# Reshaping a minibinder's interface with a bacterial monooxygenase

Target, antibiotic biosynthesis monooxygenase from *Phaeobacter italicus*: MWCKTNSEPQRESTVQEAIIVTIKPIRETREALISMLKGMIRKTQDFPGCLTARFLDSQDRKELVIFQVWDSSEALEAYLTWRAERGDFMQINDYIEEEQVFRTYSVLV

Starting minibinder, 77 residues: QKLSPSELVTKKDLIVARIKFANSVDRIKKRLRKAIESGEFTEEVLEEAAERYERAKREFMEVFERYIATLEALAKQ

Computed backbone of the complex, before any changes:
């Protein structure tokens, strides 16, 4: 059976989605957190539907940013679910000053 | 049916809200464990944990209730 379910054709062609995750690393373990997140993001780059995944440092080195673009909302949903089921978001809690900030966006251009 | 963009809560939004709630609970639990193990468990520590939990729960429930309302509105068409 070819059909992925009941409705496939038109959904993915309409909206790309972005997510920005902002993190305030604990100073003393900042490099350990960066090493861990680099490994995670390398796998994100290979996840189905990921168009880009970048890991950014602020100029004052007090804020890390994960920036990702996905080819559809469904792809981003699948990715977030996969990360959550692994416990990956909770794993970094010991390395950050406060909770991560998540913001999602529809891509306009 | 007549749904405005401001009323729409997507599955993605609910997934993010679940992740945030789980993270908050994990941080609360770790603070409490550390206080107990160090002998520094006080009424102030407990009150702070309770306040943080109630805030996290309220934030999640707001998203969850709006998601359910979205599904109900779409089902009416």
């Amino acid at each position: 059976m070819w059909c992925k379910t009941n409705s496939e054709p038109q959904r993915e062609s309409t909206v790309q989605e972005a997510i920005i995750v902002t993190i305030k690393p604990i100073r003393e373990t900042r490099e350990a957190l960066i090493s861990m997140l680099k490994g995670m993001i390398r796998k994100t780059q290979d996840f189905p539907g990921c168009l880009t995944a970048r890991f950014l440092d602020s100029q004052d080195r007090k804020e890390l940013v994960i920036f990702q673009v996905w080819d559809s909302s469904e792809a981003l949903e699948a990715y977030l679910t996969w990360r959550a089921e692994r416990g990956d978001f909770m794993q970094i809690n010991d390395y950050i000053e406060e909770e991560q900030v998540f913001r999602t966006y529809s891509v306009l251009v | 049916q007549k749904l405005s963009p401001s009323e729409l809560v997507t599955k993605k939004d609910l997934i993010v809200a679940r992740i945030k709630f789980a993270n908050s609970v994990d941080r609360i639990k770790k603070r409490l464990r550390k206080a107990i193990e160090s002998g520094e468990f006080t009424e102030e520590v407990l009150e702070e944990a309770a306040e943080r939990y109630e805030r996290a729960k309220r934030e999640f429930m707001e998203v969850f209730e709006r998601y359910i309302a979205t599904l109900e509105a779409l089902a009416k068409q």

The binder's first helix lay across three regions of the target. Binder K11 and K12 sat by target E77, while binder I15, V16 and I19 covered a nonpolar patch formed by target L80, A84, F89 and F102. Farther along, binder N23, S24, D26, R27 and K30 faced a polar rim around target N93, D94 and E99. All structures and binding effects described here were computed, not measured.

## The polar rim and the middle of the helix

The first design carried S24->G/R27->Q. Predicted verdict: a greatly impaired binder. R27 had hydrogen-bonded to the target backbone at N93, I96 and E97, whereas the shorter Q27 only rested against N93. G24 still bonded to target E99 through the backbone, but glycine may have loosened the helix.

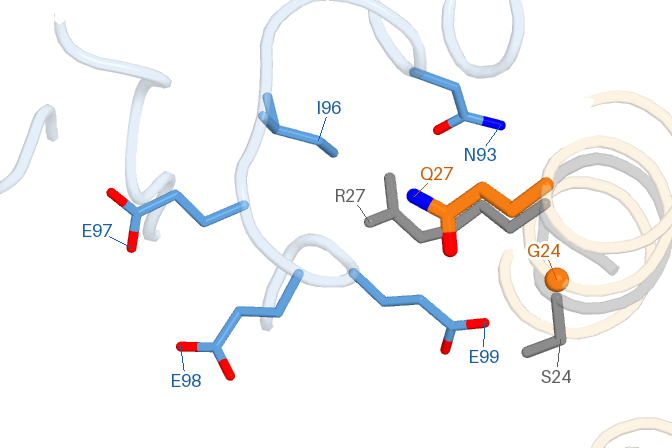
R27->Q and S24->G near target N93, I96 and E99, with old side chains gray, new ones orange and target residues blue. Dashes in these pictures mark polar contacts in a single prediction; some don't hold up in repeat predictions, and the text doesn't count them.

A quick pass on I19->L/N23->Y/D26->Y predicted much weaker binding. The original residues had touched the target's nonpolar patch and N93. This design could not be placed reliably on the target, leaving the cause unresolved.

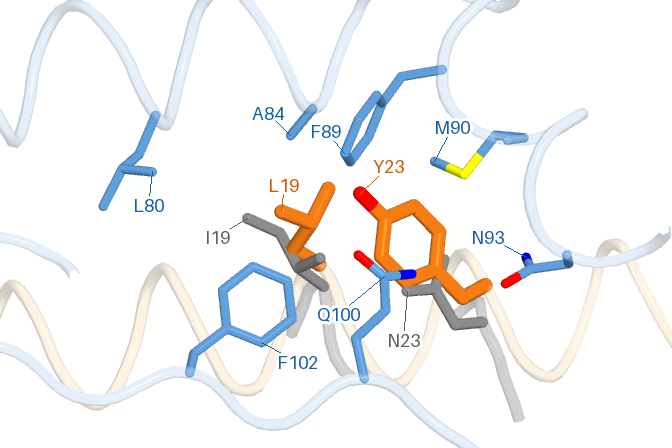
N23->Y and I19->L near target L80, F89, N93 and F102.

My read on K11->R/R27->K was a probable loss in modelled affinity. R11 added a salt bridge to target E77, but K27 kept arginine's backbone bonding only at target I96. Lysine's charge may not have made up for arginine's broader array of hydrogen-bond donors.

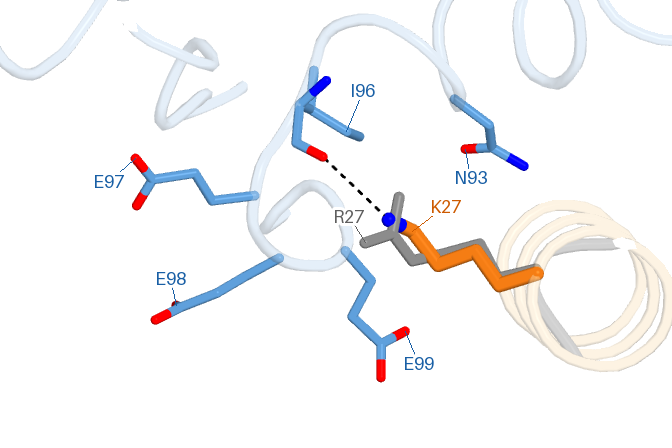
R27->K beside target N93, I96 and E97.

For I15->Y/D26->F, the computed verdict was a severely impaired binder. I15 had lain against target E77 and L80, and D26 had bonded to target N93. No dependable binding arrangement emerged to show what either ring did.

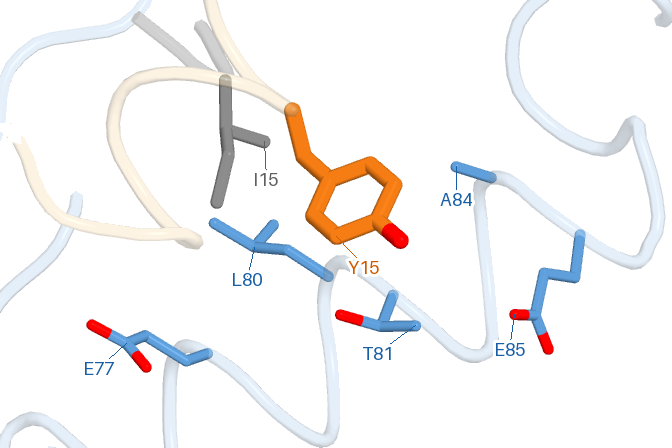
I15->Y beside target E77, L80 and T81.

At a glance, R27->I/K30->M seemed to hurt predicted binding. Both nonpolar replacements still touched the rim, but the bonds to the target backbone and the salt bridge to target D94 disappeared. Binder I19 and N23 also lost target F89, so the cost may have extended beyond the rim.

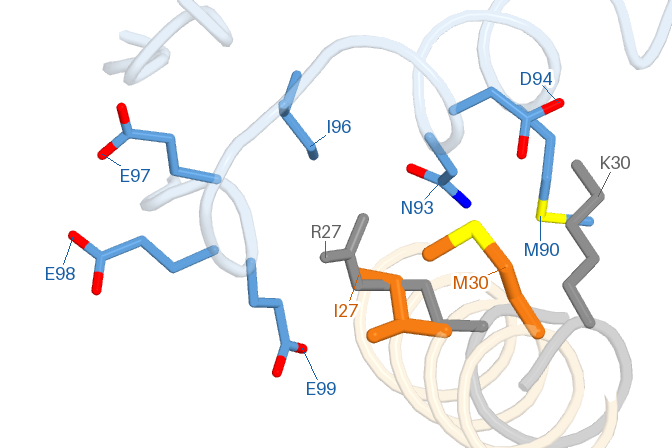
R27->I and K30->M near target N93, D94 and E99.

I read D26->G/K30->R as a large loss in predicted affinity. R30 kept the salt bridge to target D94 and bonded to the backbone of target N93. G26, however, left target M90 and N93 almost untouched. That gap, or glycine's flexibility, may have outweighed the new bond.

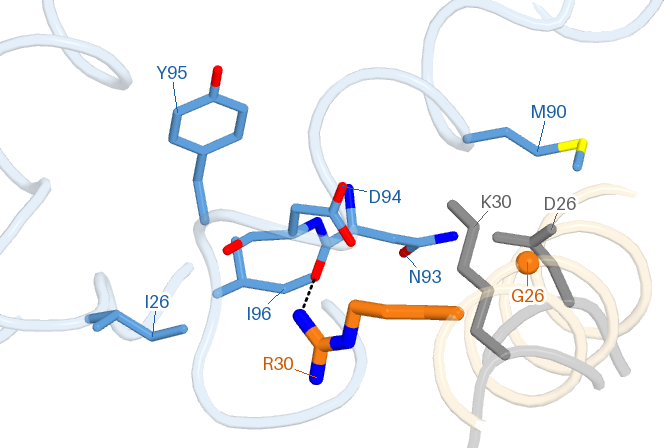
K30->R and D26->G near target M90, N93 and D94.

## The nonpolar patch and its flanks

Next came K12->Y/D26->H/R27->L. Predicted verdict: a much poorer binder. Y12 gave up lysine's salt bridge to target E17, H26 lost the hydrogen bond to target N93, and L27 made no bonds to the target backbone. All still made contact, suggesting that packing did not repay the combined polar losses.

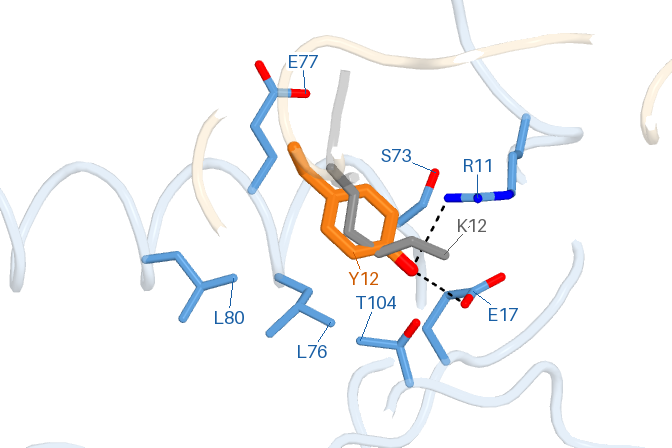
K12->Y among target E17, S73, L76 and T104.

A quick look at I19->Q/K30->L showed computed binding falling sharply. I19 had nestled among target L80, A84, F89 and F102, while Q19 only grazed target A84 and M90. A polar amide probably suited that oily surface poorly, although L30 also forfeited the salt bridge to target D94.

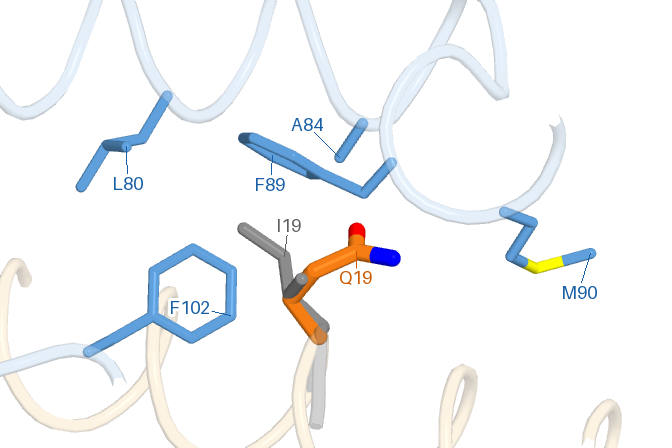
I19->Q facing target L80, A84, F89 and F102.

My reading of I15->L/V16->A was a steep drop in expected affinity. L15 still met target E77 and L80, and A16 still met target F102, so the contacts did not explain it. Altered branching or reduced volume may have spoiled the fit.

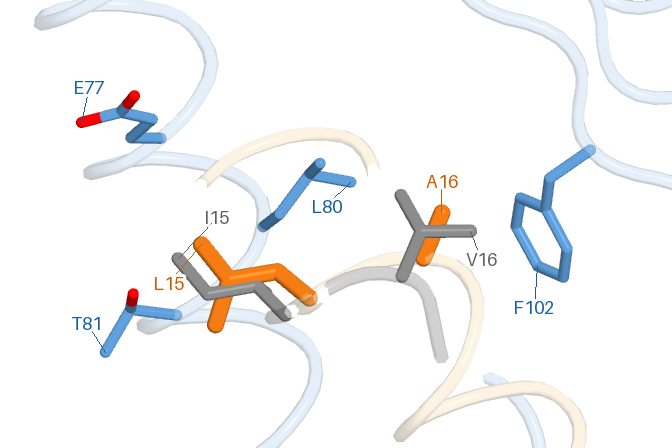
I15->L and V16->A near target E77, L80 and F102.

For K12->V/S24->R/D26->Y, the predicted verdict was an improved binder. V12 lost the salt bridge to target E17 but fitted against target S73, L76 and E77. R24 turned a hydrogen bond with target E99 into a salt bridge. Y26 spread over target M90, N93 and D94, hydrogen-bonding to D94, while binder R27 lost some bonds to the target backbone.

Adding a positive charge and removing a negative one plausibly suited the acidic rim, though no substitution was tested alone. All three were carried forward as the working design.

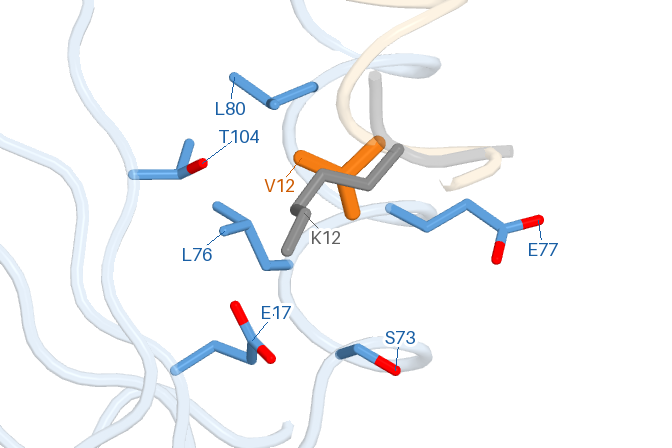
K12->V among target E17, S73, L76 and E77.

On a quick pass, V12->L/D13->H/I15->Y seemed to hurt predicted binding badly relative to the new working design. L12 exchanged target S73 for T104, which H13, like D13, hardly reached. Y15 lost isoleucine's packing against target E77 and L80, suggesting that the ring fitted poorly there.

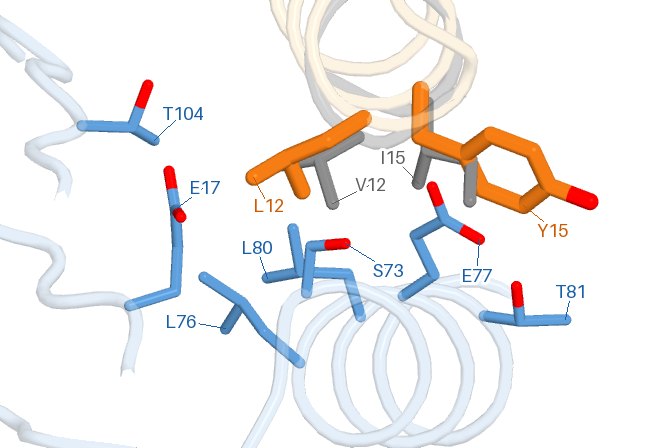
V12->L and I15->Y near target L76, E77, L80 and T104.

## The acidic residues at either end

My read on R24->K/R27->K was a likely loss in computed affinity. K24 preserved the salt bridge to target E99, while K27 touched target N93 without arginine's hydrogen bond. As with the earlier lysine at 27, charge alone appeared insufficient.

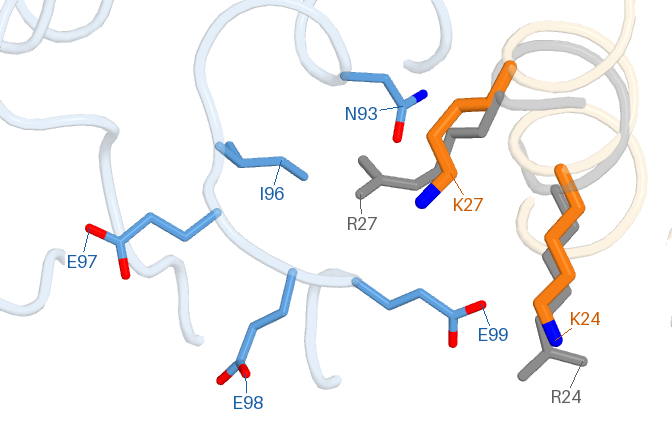
R27->K and R24->K near target N93 and E99.

The next entry was V12->F/D13->T. Modelled verdict: a greatly weakened binder. F12 added target E17 and T104 to valine's contacts, and T13 had no stable partner. Binder I19 lost target L80, so the bulky ring may have nudged the helix out of position.

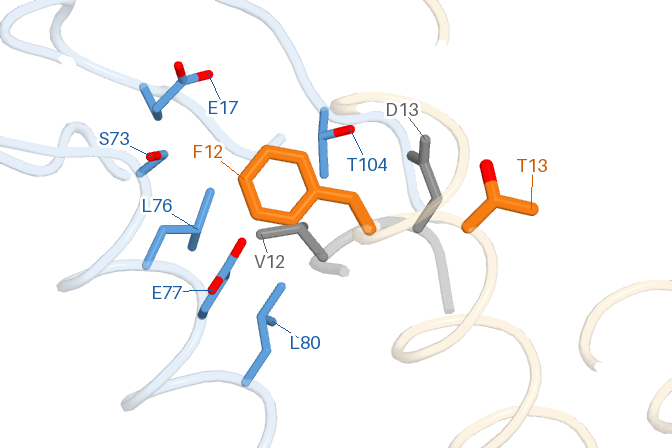
V12->F and D13->T near target E17, L76 and T104.

A brief check of I15->L/R24->Q/K30->E predicted weaker binding. L15 kept the same partners, but Q24 reduced the salt bridge with target E99 to a hydrogen bond, and E30 put a negative charge beside target D94. Poorer charge pairing was a plausible contributor.

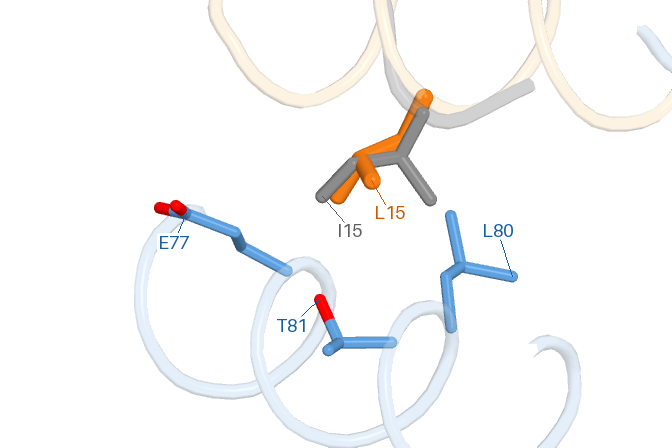
I15->L beside target E77, L80 and T81.

## Along the target's helices

I read K11->P/A22->M as a probable gain in predicted affinity. P11 stayed against target E77, though without lysine's salt bridge. A22 had scarcely reached target M90, whereas the longer M22 contacted both A84 and M90 on the target. Methionine may have extended the nonpolar interface, and proline can be tolerated near a helix's start, but their effects were not separated. Both joined the working design.

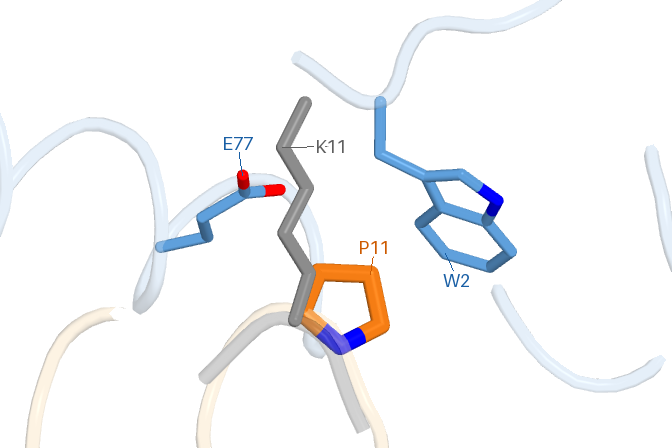
K11->P near target W2 and E77.

For I15->T/I19->G/N23->K, the predicted verdict was a far weaker binder. The isoleucines had covered target L80, T81, A84 and F89, and N23 had bonded to target N93. The new complex was too uncertain to interpret, although removing so much nonpolar surface was a likely liability.

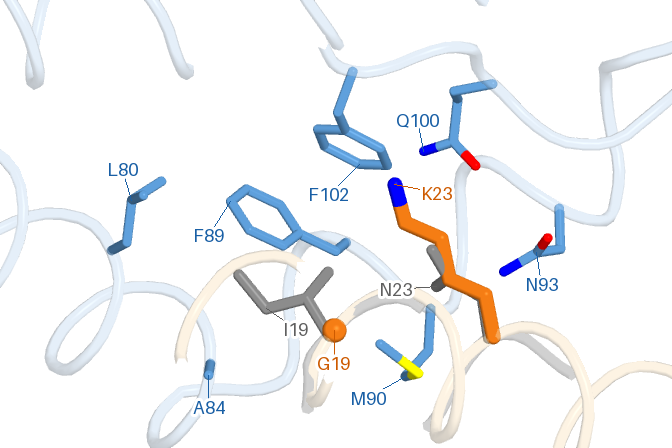
I19->G and N23->K laid onto the working design's pose, near target L80, F89 and N93.

At first pass, P11->I/Y26->S appeared to cut modelled binding sharply. I11 still touched target E77, but S26 kept only target M90, losing tyrosine's contacts with N93 and D94. Serine's hydroxyl probably lacked the necessary reach. Binder I15, I19 and M22 also lost some packing.

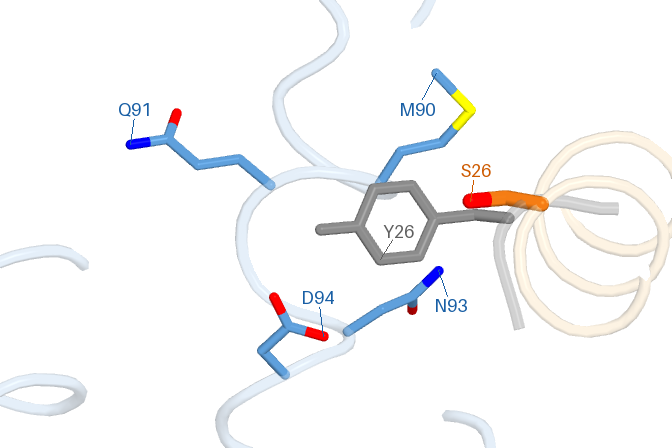
Y26->S beside target M90, N93 and D94.

My read on S4->P/V16->I/I68->E was probably no real difference in predicted affinity. I16 retained target F102 and added target L80, while binder positions 4 and 68 made no lasting target contact before or after. The working design stayed unchanged.

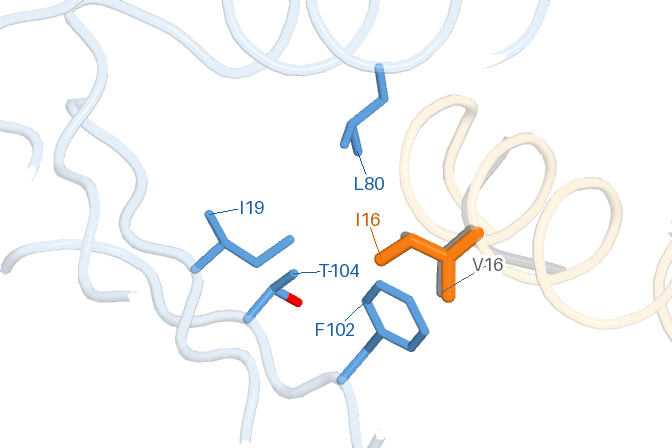
V16->I near target L80, F102 and T104.

## What the target wants from a binder

The best design combined K11->P/K12->V/A22->M/S24->R/D26->Y. It was predicted to bind far better than the start, with a confidently modelled interface.

Final sequence: QKLSPSELVTPVDLIVARIKFMNRVYRIKKRLRKAIESGEFTEEVLEEAAERYERAKREFMEVFERYIATLEALAKQ

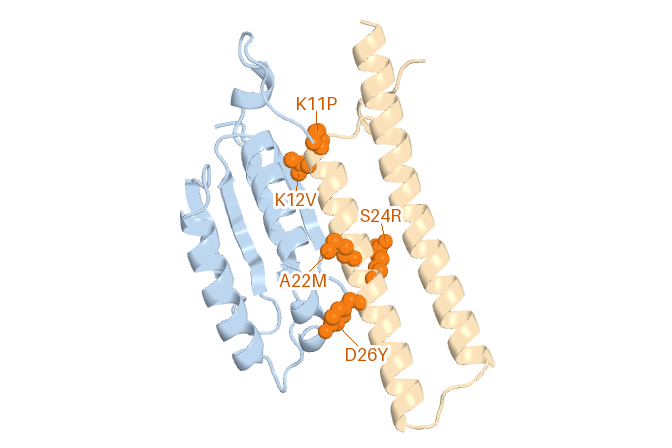
The whole final complex, with the target pale blue, the binder pale orange and side chains that differ from the start as orange spheres.

The predictions favored a nonpolar center, with binder I15, V16, I19 and M22 covering target L80, A84, F89, M90 and F102. Isoleucine was also tolerated at 16. Near target E77, the best design used compact P11 and V12.

At the rim, they favored positive charge and hydrogen bonding: binder R24 opposite target E99, K30 opposite target D94, and N23 and R27 against target N93, with Y26 spanning target M90, N93 and D94.

Designs fared worse in the predictions when they replaced binder I15, I19 or R27, put an aromatic ring at 12, introduced glycine into the helix, or placed an acid opposite target D94. Because every design combined substitutions, these preferences remained inferences about the individual positions.